Mutations at the interface between a minibinder and yeast YBL086C

Target, the C2 NT-type domain of the uncharacterized Saccharomyces cerevisiae protein YBL086C: NHNSKAKRPKFLLDLQIKELVNIPQSSGYCYTKWRLKDGTGTSGHKVALDGEHQTTSTQSRGTTKHVHVQHHRAQWNYSLDKPILVKLHLDKNGRFLKKILVLDVFFEFADANSSLTSSSSPNGKVKKTTYANATALTATGNNSYSQKITGKLLLGTVDIDITEYVKEDETPTTNRFLLKHSKVNSIINVSLQLKL

Starting binder, 94 residues: NELEEEIAEAAQGAFEFMKKVLDPEEIQGAFRLVLGAFSEVAPDATRALARAFKEGLREGLISEEQEEYLLANLRIVALQFLSPEVVDRAFREV

This is the structural model for those sequences.
Amino acid sequence: NHNSKAKRPKFLLDLQIKELVNIPQSSGYCYTKWRLKDGTGTSGHKVALDGEHQTTSTQSRGTTKHVHVQHHRAQWNYSLDKPILVKLHLDKNGRFLKKILVLDVFFEFADANSSLTSSSSPNGKVKKTTYANATALTATGNNSYSQKITGKLLLGTVDIDITEYVKEDETPTTNRFLLKHSKVNSIINVSLQLKL
Amino acid sequence: NELEEEIAEAAQGAFEFMKKVLDPEEIQGAFRLVLGAFSEVAPDATRALARAFKEGLREGLISEEQEEYLLANLRIVALQFLSPEVVDRAFREV
């Protein structure tokens, strides 16, 4: 509707990516990448600020730390530094068009015999295996691996319509999502809140 | 193609993890991760895993007994995703 000049109302998105549970393994590493499909709609709004502290972000994607799987769980407790300013779109009936937050959940196998402090074994076979894959360990930069990574795979994805969370003044609750596009059957726990 | 490369890389990474692991629950967990993640192409994932074991045997990284053990556990998990006929065919094609 061209003539409505209907506001594309702006909301503050707060996001926590807490943990993945029901992982078939009790070893290895997991991480989650998130992104807002089609961005925030606000990327140009705060760039020209005069140096005041920014209290919001226009970040449209991010990544959790890579954490060790323990007890079939990966606990990230990831949260945004600042809430994200997002424009939502209204249809002719005043209802929000969908706005999708995409989560991609990855798993990394770790070599059971490798250790970044591998002074505990004089066996040369372990050294050869560790050497062959050493370059993969240096690629992530923001992670603390205690073991060499031997492989990576996408466990599944979640698409979340954030417009369903436009309920101000309620305490955020943890939402549980089953991973899609695979039969790994793990569940990711996510907290979402959109405020005007 | 890129999907085949992704499957092969994941299968090799899982093999590197499990070649020194004796606990069947840990081995089956790794197979569930790979076959679950590639469930839409589970026969391809099964072949990629079996191929990794065969290559490991050829290279002297595992024994014949270890290969048989890995294949037996792979069959257990593969049957959770695939019919016996499809699993049998996948193993024959390796």

The site comprised hydrophobic strand residues of the target, including Phe107, Phe109 and Leu153, bordered by loops carrying Pro24, Gln25, Asp111 and Lys183. On the binder's first helix, Ala14 and Phe17 lay against target Phe109, and the Gly13 backbone hydrogen-bonded to target Thr150. On its second helix, Ala30, Leu33 and Val34 also met target Phe109, Ala37 touched target Leu153, and Gly36 formed a backbone-to-backbone hydrogen bond with target Lys183. All structures and binding effects described here were computed, and none has been tested experimentally.

Each step mutated the incumbent, the best design up to that point. Mutations came in pairs, so each outcome belonged to the pair.

In step 1, Ala14→Phe and Val34→Met sent computed binding sharply down. Both first-helix Phe14 and second-helix Met34 still touched target Phe109, and the methionine also reached target Leu153. However, binder Phe17, Ala30 and Arg32 lost their contacts with target Gln25, Phe109 and Pro24, respectively. The added bulk probably displaced the neighboring packing.

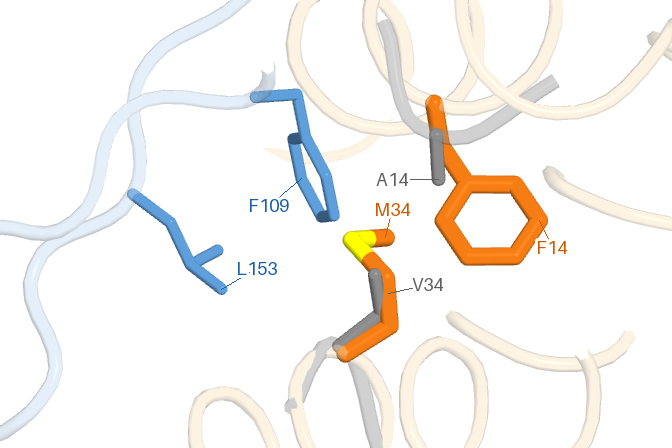
Ala14→Phe and Val34→Met beside target Phe109 and Leu153, with old side chains in gray, new ones in orange and target residues in blue. Throughout, dashed lines are the polar contacts of just the one model drawn; the text goes by what most predictions agree on, which may be fewer bonds.

Step 2, Phe17→Tyr with Glu67→Ala, was predicted to impair binding. Tyrosine preserved the ring's contacts with target Gln25 and Phe109, reached target Ala112 and hydrogen-bonded to target Ser27, but binder Ser39 lost its hydrogen bond to the target Lys183 backbone. Position 67, on the binder's fourth helix, had no persistent contact in either form. These contacts did not clearly explain the loss.

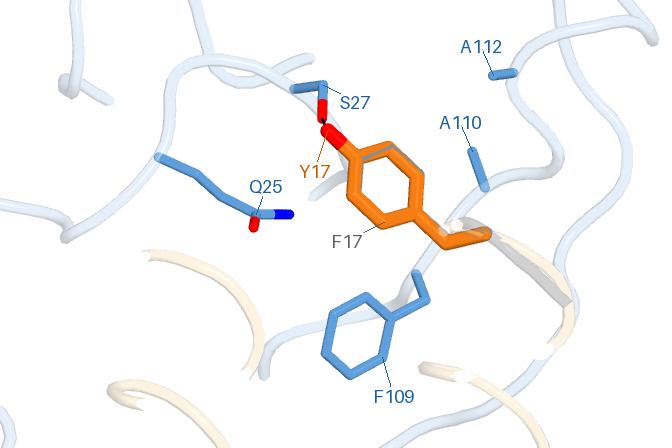
Phe17→Tyr among target Gln25, Ser27, Phe109 and Ala112.

Gly29→Tyr and Gly36→Tyr, in step 3, gave a large predicted loss. Along the binder's second helix, Gly29 had grazed target Pro24 and Gln25, while Gly36 had bonded to the target Lys183 backbone. The variant could not be placed reliably on the target. Glycine lets backbones approach closely, and a ring at either position may have prevented that.

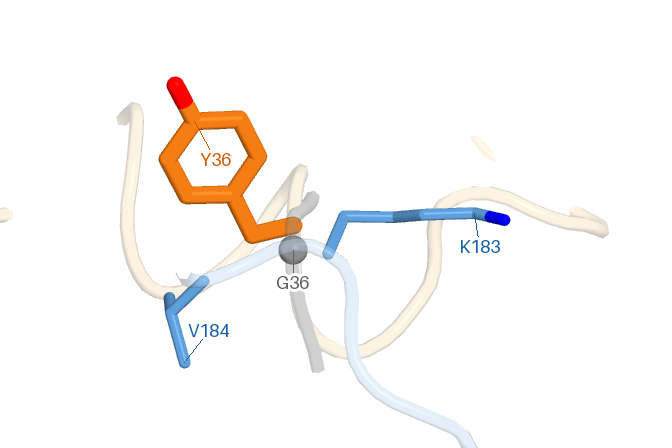
Gly36→Tyr with target Lys183 and Val184.

Step 4 combined Gly29→His with Phe81→Glu, and the predicted effect was strongly negative. No dependable binding arrangement emerged. Histidine may have crowded the target's Pro24 loop, while glutamate put a charge on the binder's fourth helix, where phenylalanine had only brushed target Lys183 and might have supported the binder's own fold.

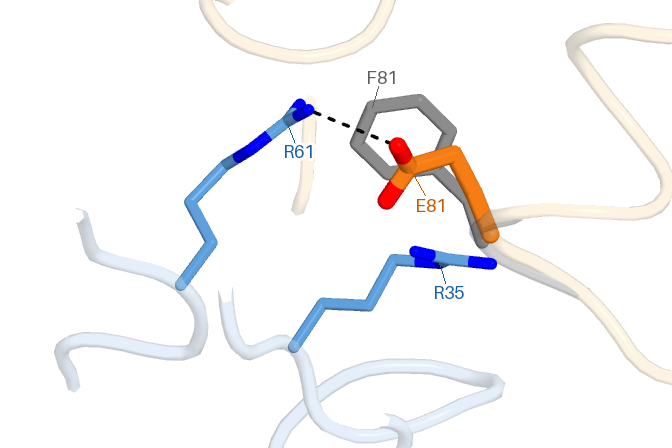
Phe81→Glu with target Arg35 and Arg61, the old binder superimposed on the new pose.

In step 5, Glu16→Phe and Val34→Met were predicted to be highly deleterious. The original glutamate had rested on target Thr150 and the valine on target Phe109, but the new model was too uncertain to assign contacts. Met34 had now appeared in two large losses, suggesting a poor fit for a longer side chain, although its partners could also have been responsible.

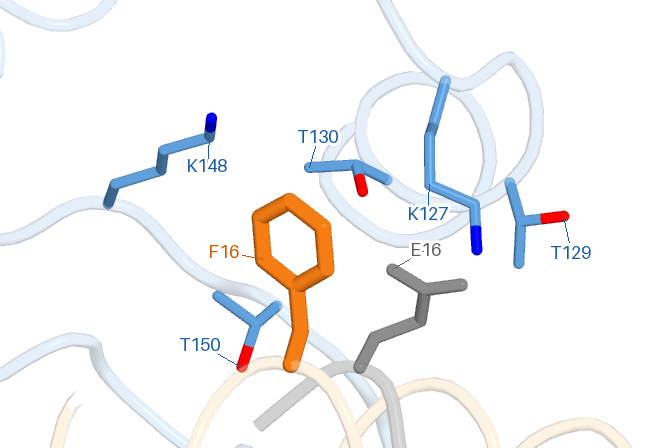
Glu16→Phe with target Lys127, Thr129, Lys148 and Thr150.

With Ala14→Trp and Lys20→Thr in step 6, computed binding fell steeply. On the binder's first helix, alanine had sat against target Phe109 and lysine had skimmed target Asn113; after mutation, the binder's placement was unresolved. As with phenylalanine earlier, tryptophan plausibly needed more room than position 14 offered.

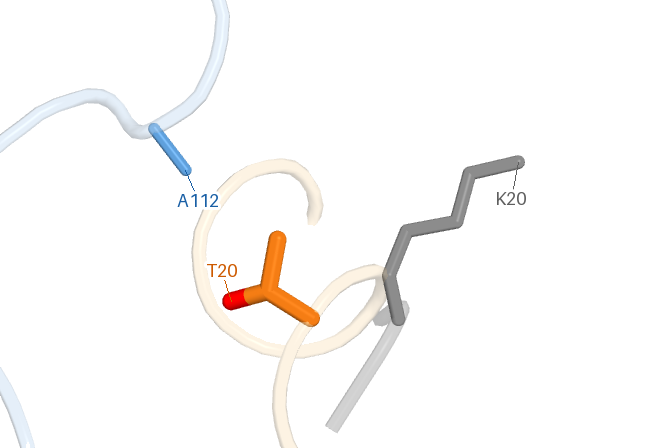
Lys20→Thr with target Ala112, the old binder overlaid on the new pose.

Step 7 introduced Ala30→Tyr and Gly36→Trp, which were predicted to impair binding severely. The small second-helix residues had approached target Phe109 and the target Lys183 backbone, respectively. Their aromatic replacements yielded no trustworthy complex, consistent with this face of the helix needing to lie close to the target.

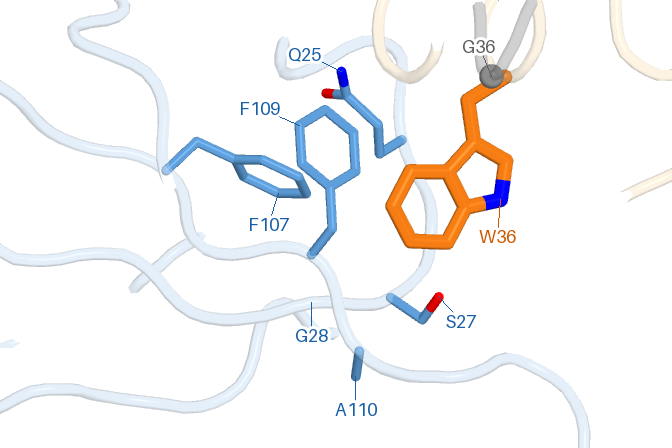
Gly36→Trp with target Gln25, Phe107 and Phe109, the old binder superimposed on the new pose.

In step 8, Lys20→Asn and Leu33→Ile were predicted to improve binding. Where lysine had made only glancing contact, asparagine settled against target Asn113 and hydrogen-bonded to target Asp111. Isoleucine retained leucine's contacts with target Pro24, Gln25, Phe107 and Phe109 and added target Leu153, which binder Ala10 now also touched. A short amide appeared to suit the polar loop, and branching nearer the backbone may have fitted the hydrophobic patch better. This variant replaced the starting design as the incumbent.

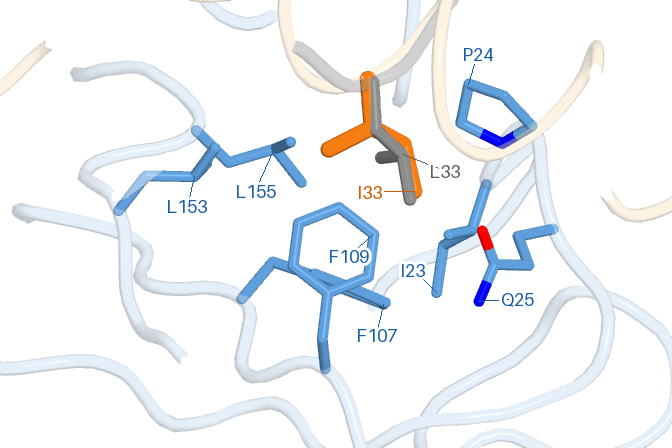
Leu33→Ile among target Pro24, Gln25, Phe107, Phe109 and Leu153.

Glu16→Gly and Arg32→Thr, in step 9, produced a slight predicted gain. Glycine only grazed target Thr150, on which glutamate had rested, and target Asp111. Threonine maintained arginine's contact with target Pro24. Binder Lys19 also formed a salt bridge with target Asp111, perhaps helped by the removal of a nearby negative charge. Both mutations were carried forward.

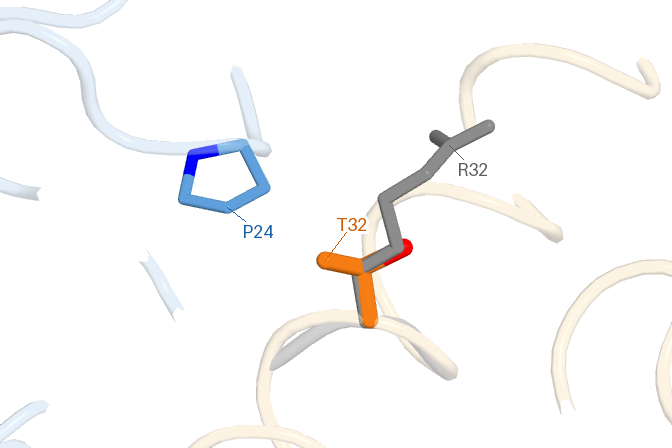
Arg32→Thr beside target Pro24.

Step 10, Ser39→Trp with Phe81→Asp, had a strongly negative predicted effect. Serine, in the loop after the binder's second helix, had lain against target Lys183, which phenylalanine had lightly touched. The variant had no reliable position on the target. Bulk in the loop or, as in step 4, an acid replacing a hydrophobic ring might have been the cause.

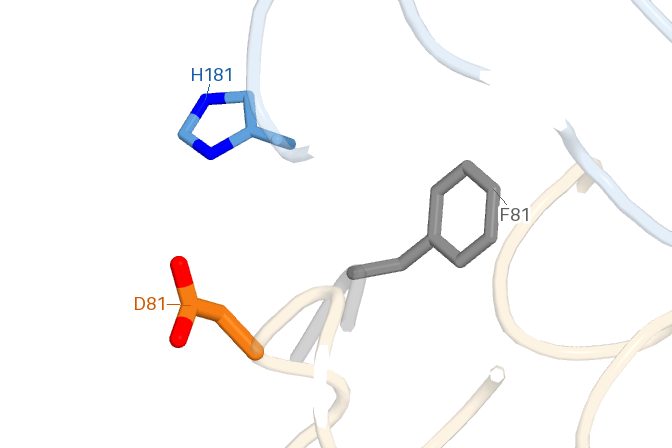
Phe81→Asp with target His181, the old binder overlaid on the new pose.

In step 11, Gly13→Leu and Ala14→Leu greatly lowered computed binding. These first-helix neighbors had supplied a backbone hydrogen bond to target Thr150 and packing against target Phe109. The new contacts could not be established, but the leucines may have held the helix away from the target's strands despite being hydrophobic.

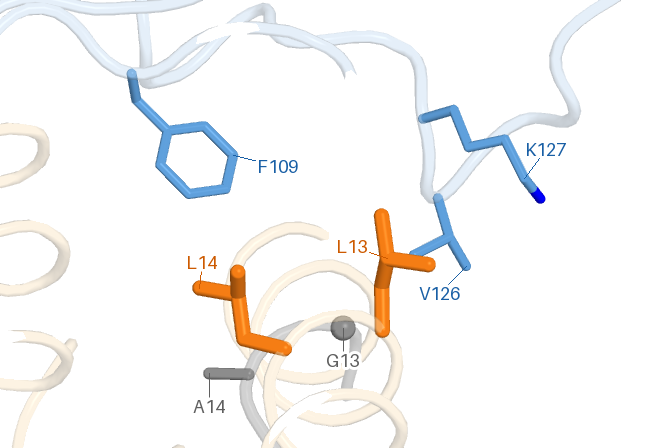
Gly13→Leu and Ala14→Leu with target Phe109, Val126 and Lys127, the old binder superimposed on the new pose.

Step 12 paired Ala37→His with Ser39→Trp and brought a large predicted loss. Histidine kept alanine's contact with target Leu153, and both touched target Leu154 and hydrogen-bonded to its backbone. Tryptophan extended serine's contact with target Lys183 to target Ser182. Meanwhile, binder Phe17 left target Phe109, binder Lys19 lost its salt bridge, and binder Asn20 no longer rested on target Asn113. The local additions seemed to come at the first helix's expense.

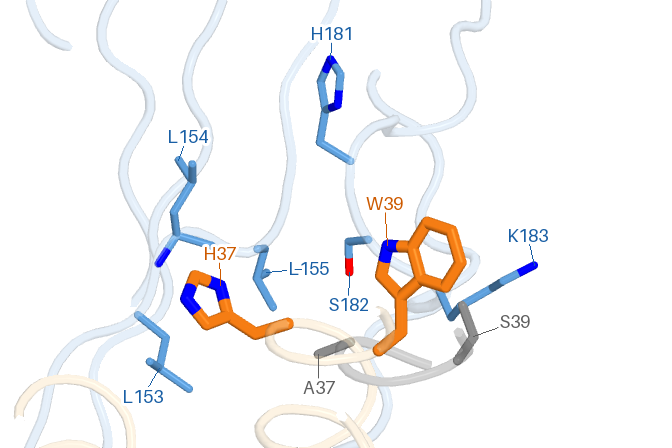
Ala37→His and Ser39→Trp with target Leu153, Leu154, Ser182 and Lys183.

Glu26→Ile and Ser39→Asp were predicted to be deleterious in step 13. Position 26, on the binder's second helix, exchanged a backbone hydrogen bond to target Gln25 for marginal contact. Binder Ile33 also lost touch with that glutamine, although the binder's Ala30 backbone gained a bond to it. Aspartate touched target Ser182 as well as Lys183 but formed no salt bridge, so its charge apparently offered little compensation.

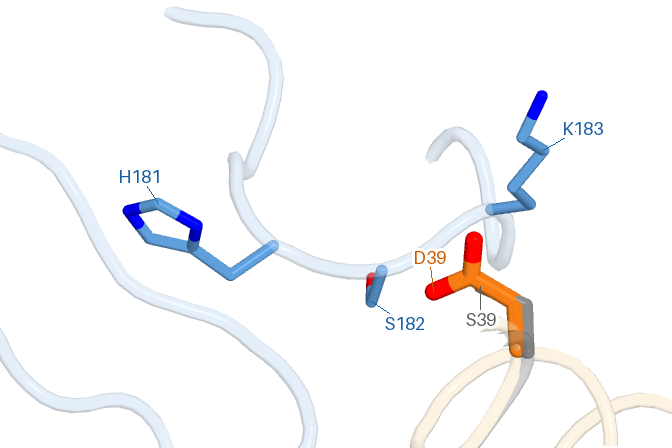
Ser39→Asp beside target His181, Ser182 and Lys183.

In step 14, Phe17→Tyr with Val86→Glu was predicted to be roughly neutral. Tyrosine again kept the contacts with target Gln25 and Phe109 and bonded to target Ser27. Binder Asn20 and Ala30 gained hydrogen bonds, possibly offset by the loss of binder Lys19's salt bridge and binder Glu26's backbone bond. Position 86, on the binder's fifth helix, made no lasting contact before or after. The incumbent was retained.

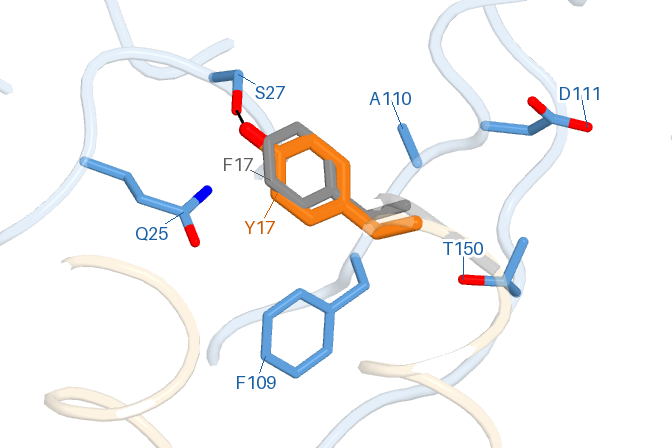
Phe17→Tyr among target Gln25, Ser27, Phe109 and Asp111.

Step 15 made Leu3→Glu and Gly16→Asn, and computed binding dropped markedly. Both lay on the binder's first helix, where leucine had made no persistent target contact and glycine had just reached target Asp111 and Thr150. The resulting complex was uncertain, and those sparse contacts did not explain the loss. Disturbed binder folding or crowding at position 16 remained possible.

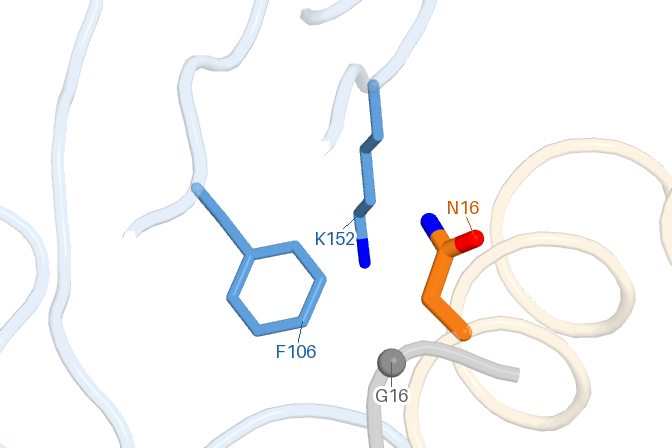
Gly16→Asn with target Phe106 and Lys152, the old binder overlaid on the new pose.

For Ala37→Val and Phe53→Ile in step 16, the predicted effect was slightly positive. Valine kept the contact with target Leu153 and added target Leu155, suggesting that a compact hydrophobic group suited these leucines better than histidine had. Position 53, on the binder's third helix, had no regular target contact in either form. Binder Glu26 traded its backbone bond to target Gln25 for packing against target Gln25 and Ser26 and a bond to the latter's backbone, while binder Ala10 and Phe38 left target Leu153. The variant became the incumbent.

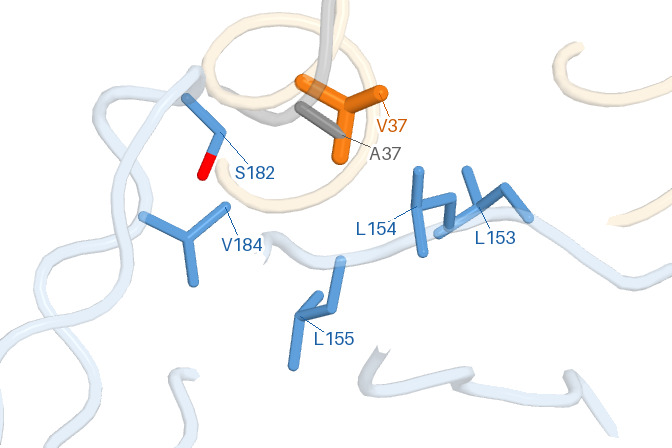
Ala37→Val with target Leu153, Leu154 and Leu155.

In step 17, Ala14→Tyr and Val34→Leu were predicted to impair binding. Leucine preserved valine's contact with target Phe109, but tyrosine scarcely met the ring on which alanine had rested. Binder Phe17 lost target Gln25 and Phe109, and binder Lys19 lost its salt bridge, although binder Ala10 and Phe38 regained target Leu153. Enlarging these two positions again appeared to disturb nearby contacts, and the incumbent stood.

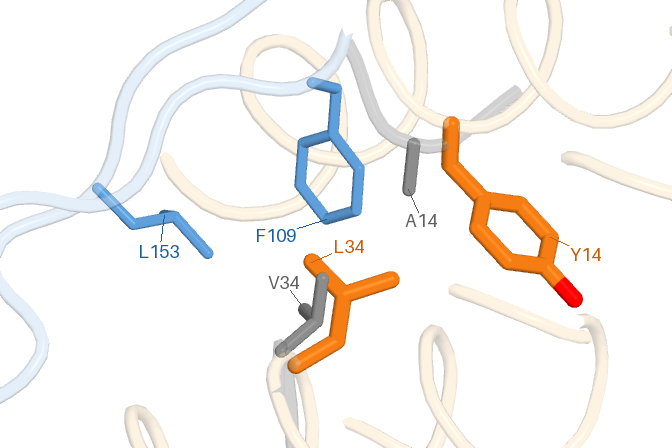
Ala14→Tyr and Val34→Leu beside target Phe109 and Leu153.

The best design was that of step 16, which carried Glu16→Gly, Lys20→Asn, Arg32→Thr, Leu33→Ile, Ala37→Val and Phe53→Ile. Its predicted binding was far better than that of the start, and its interface was modeled with confidence.

Final binder: NELEEEIAEAAQGAFGFMKNVLDPEEIQGAFTIVLGVFSEVAPDATRALARAIKEGLREGLISEEQEEYLLANLRIVALQFLSPEVVDRAFREV

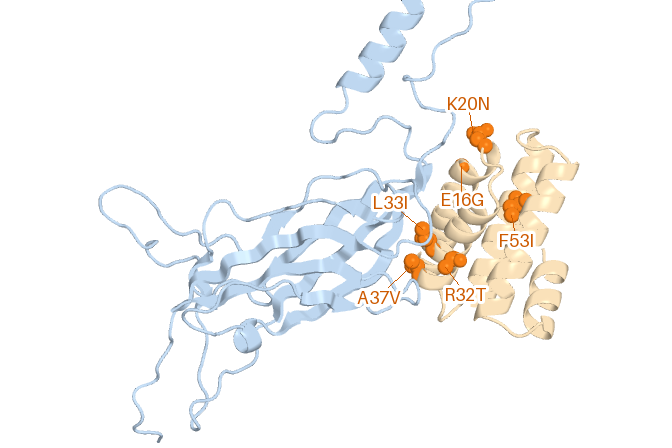
The whole final complex, with the target in pale blue, the binder in pale orange and side chains that differ from the start as orange spheres.

Overall, the predictions favored closely fitted hydrophobic packing over target Phe107, Phe109, Leu153 and Leu155, supplied by an aromatic ring at binder position 17, compact branched side chains at 33, 34 and 37, and alanines at 14 and 30. At the rim, they favored polar partners: binder Lys19 and Asn20 for the target's Asp111–Asn113 loop, and binder Glu26 for its Gln25–Ser27 loop. Small residues completed the preferred surface, with binder Gly13 and Gly36 making backbone hydrogen bonds, Gly16 leaving room, and Thr32 and Ser39 touching target Pro24 and Lys183.

The predictions disfavored every variant that enlarged binder position 13, 14, 29, 30, 34, 36 or 39, or placed an acid at 81, and neither pair containing Tyr17 gave a gain. Because no mutation was tried alone, these preferences remained inferences. They pointed toward modest changes that keep both helices seated, and away from bulky groups that add local contacts while costing others.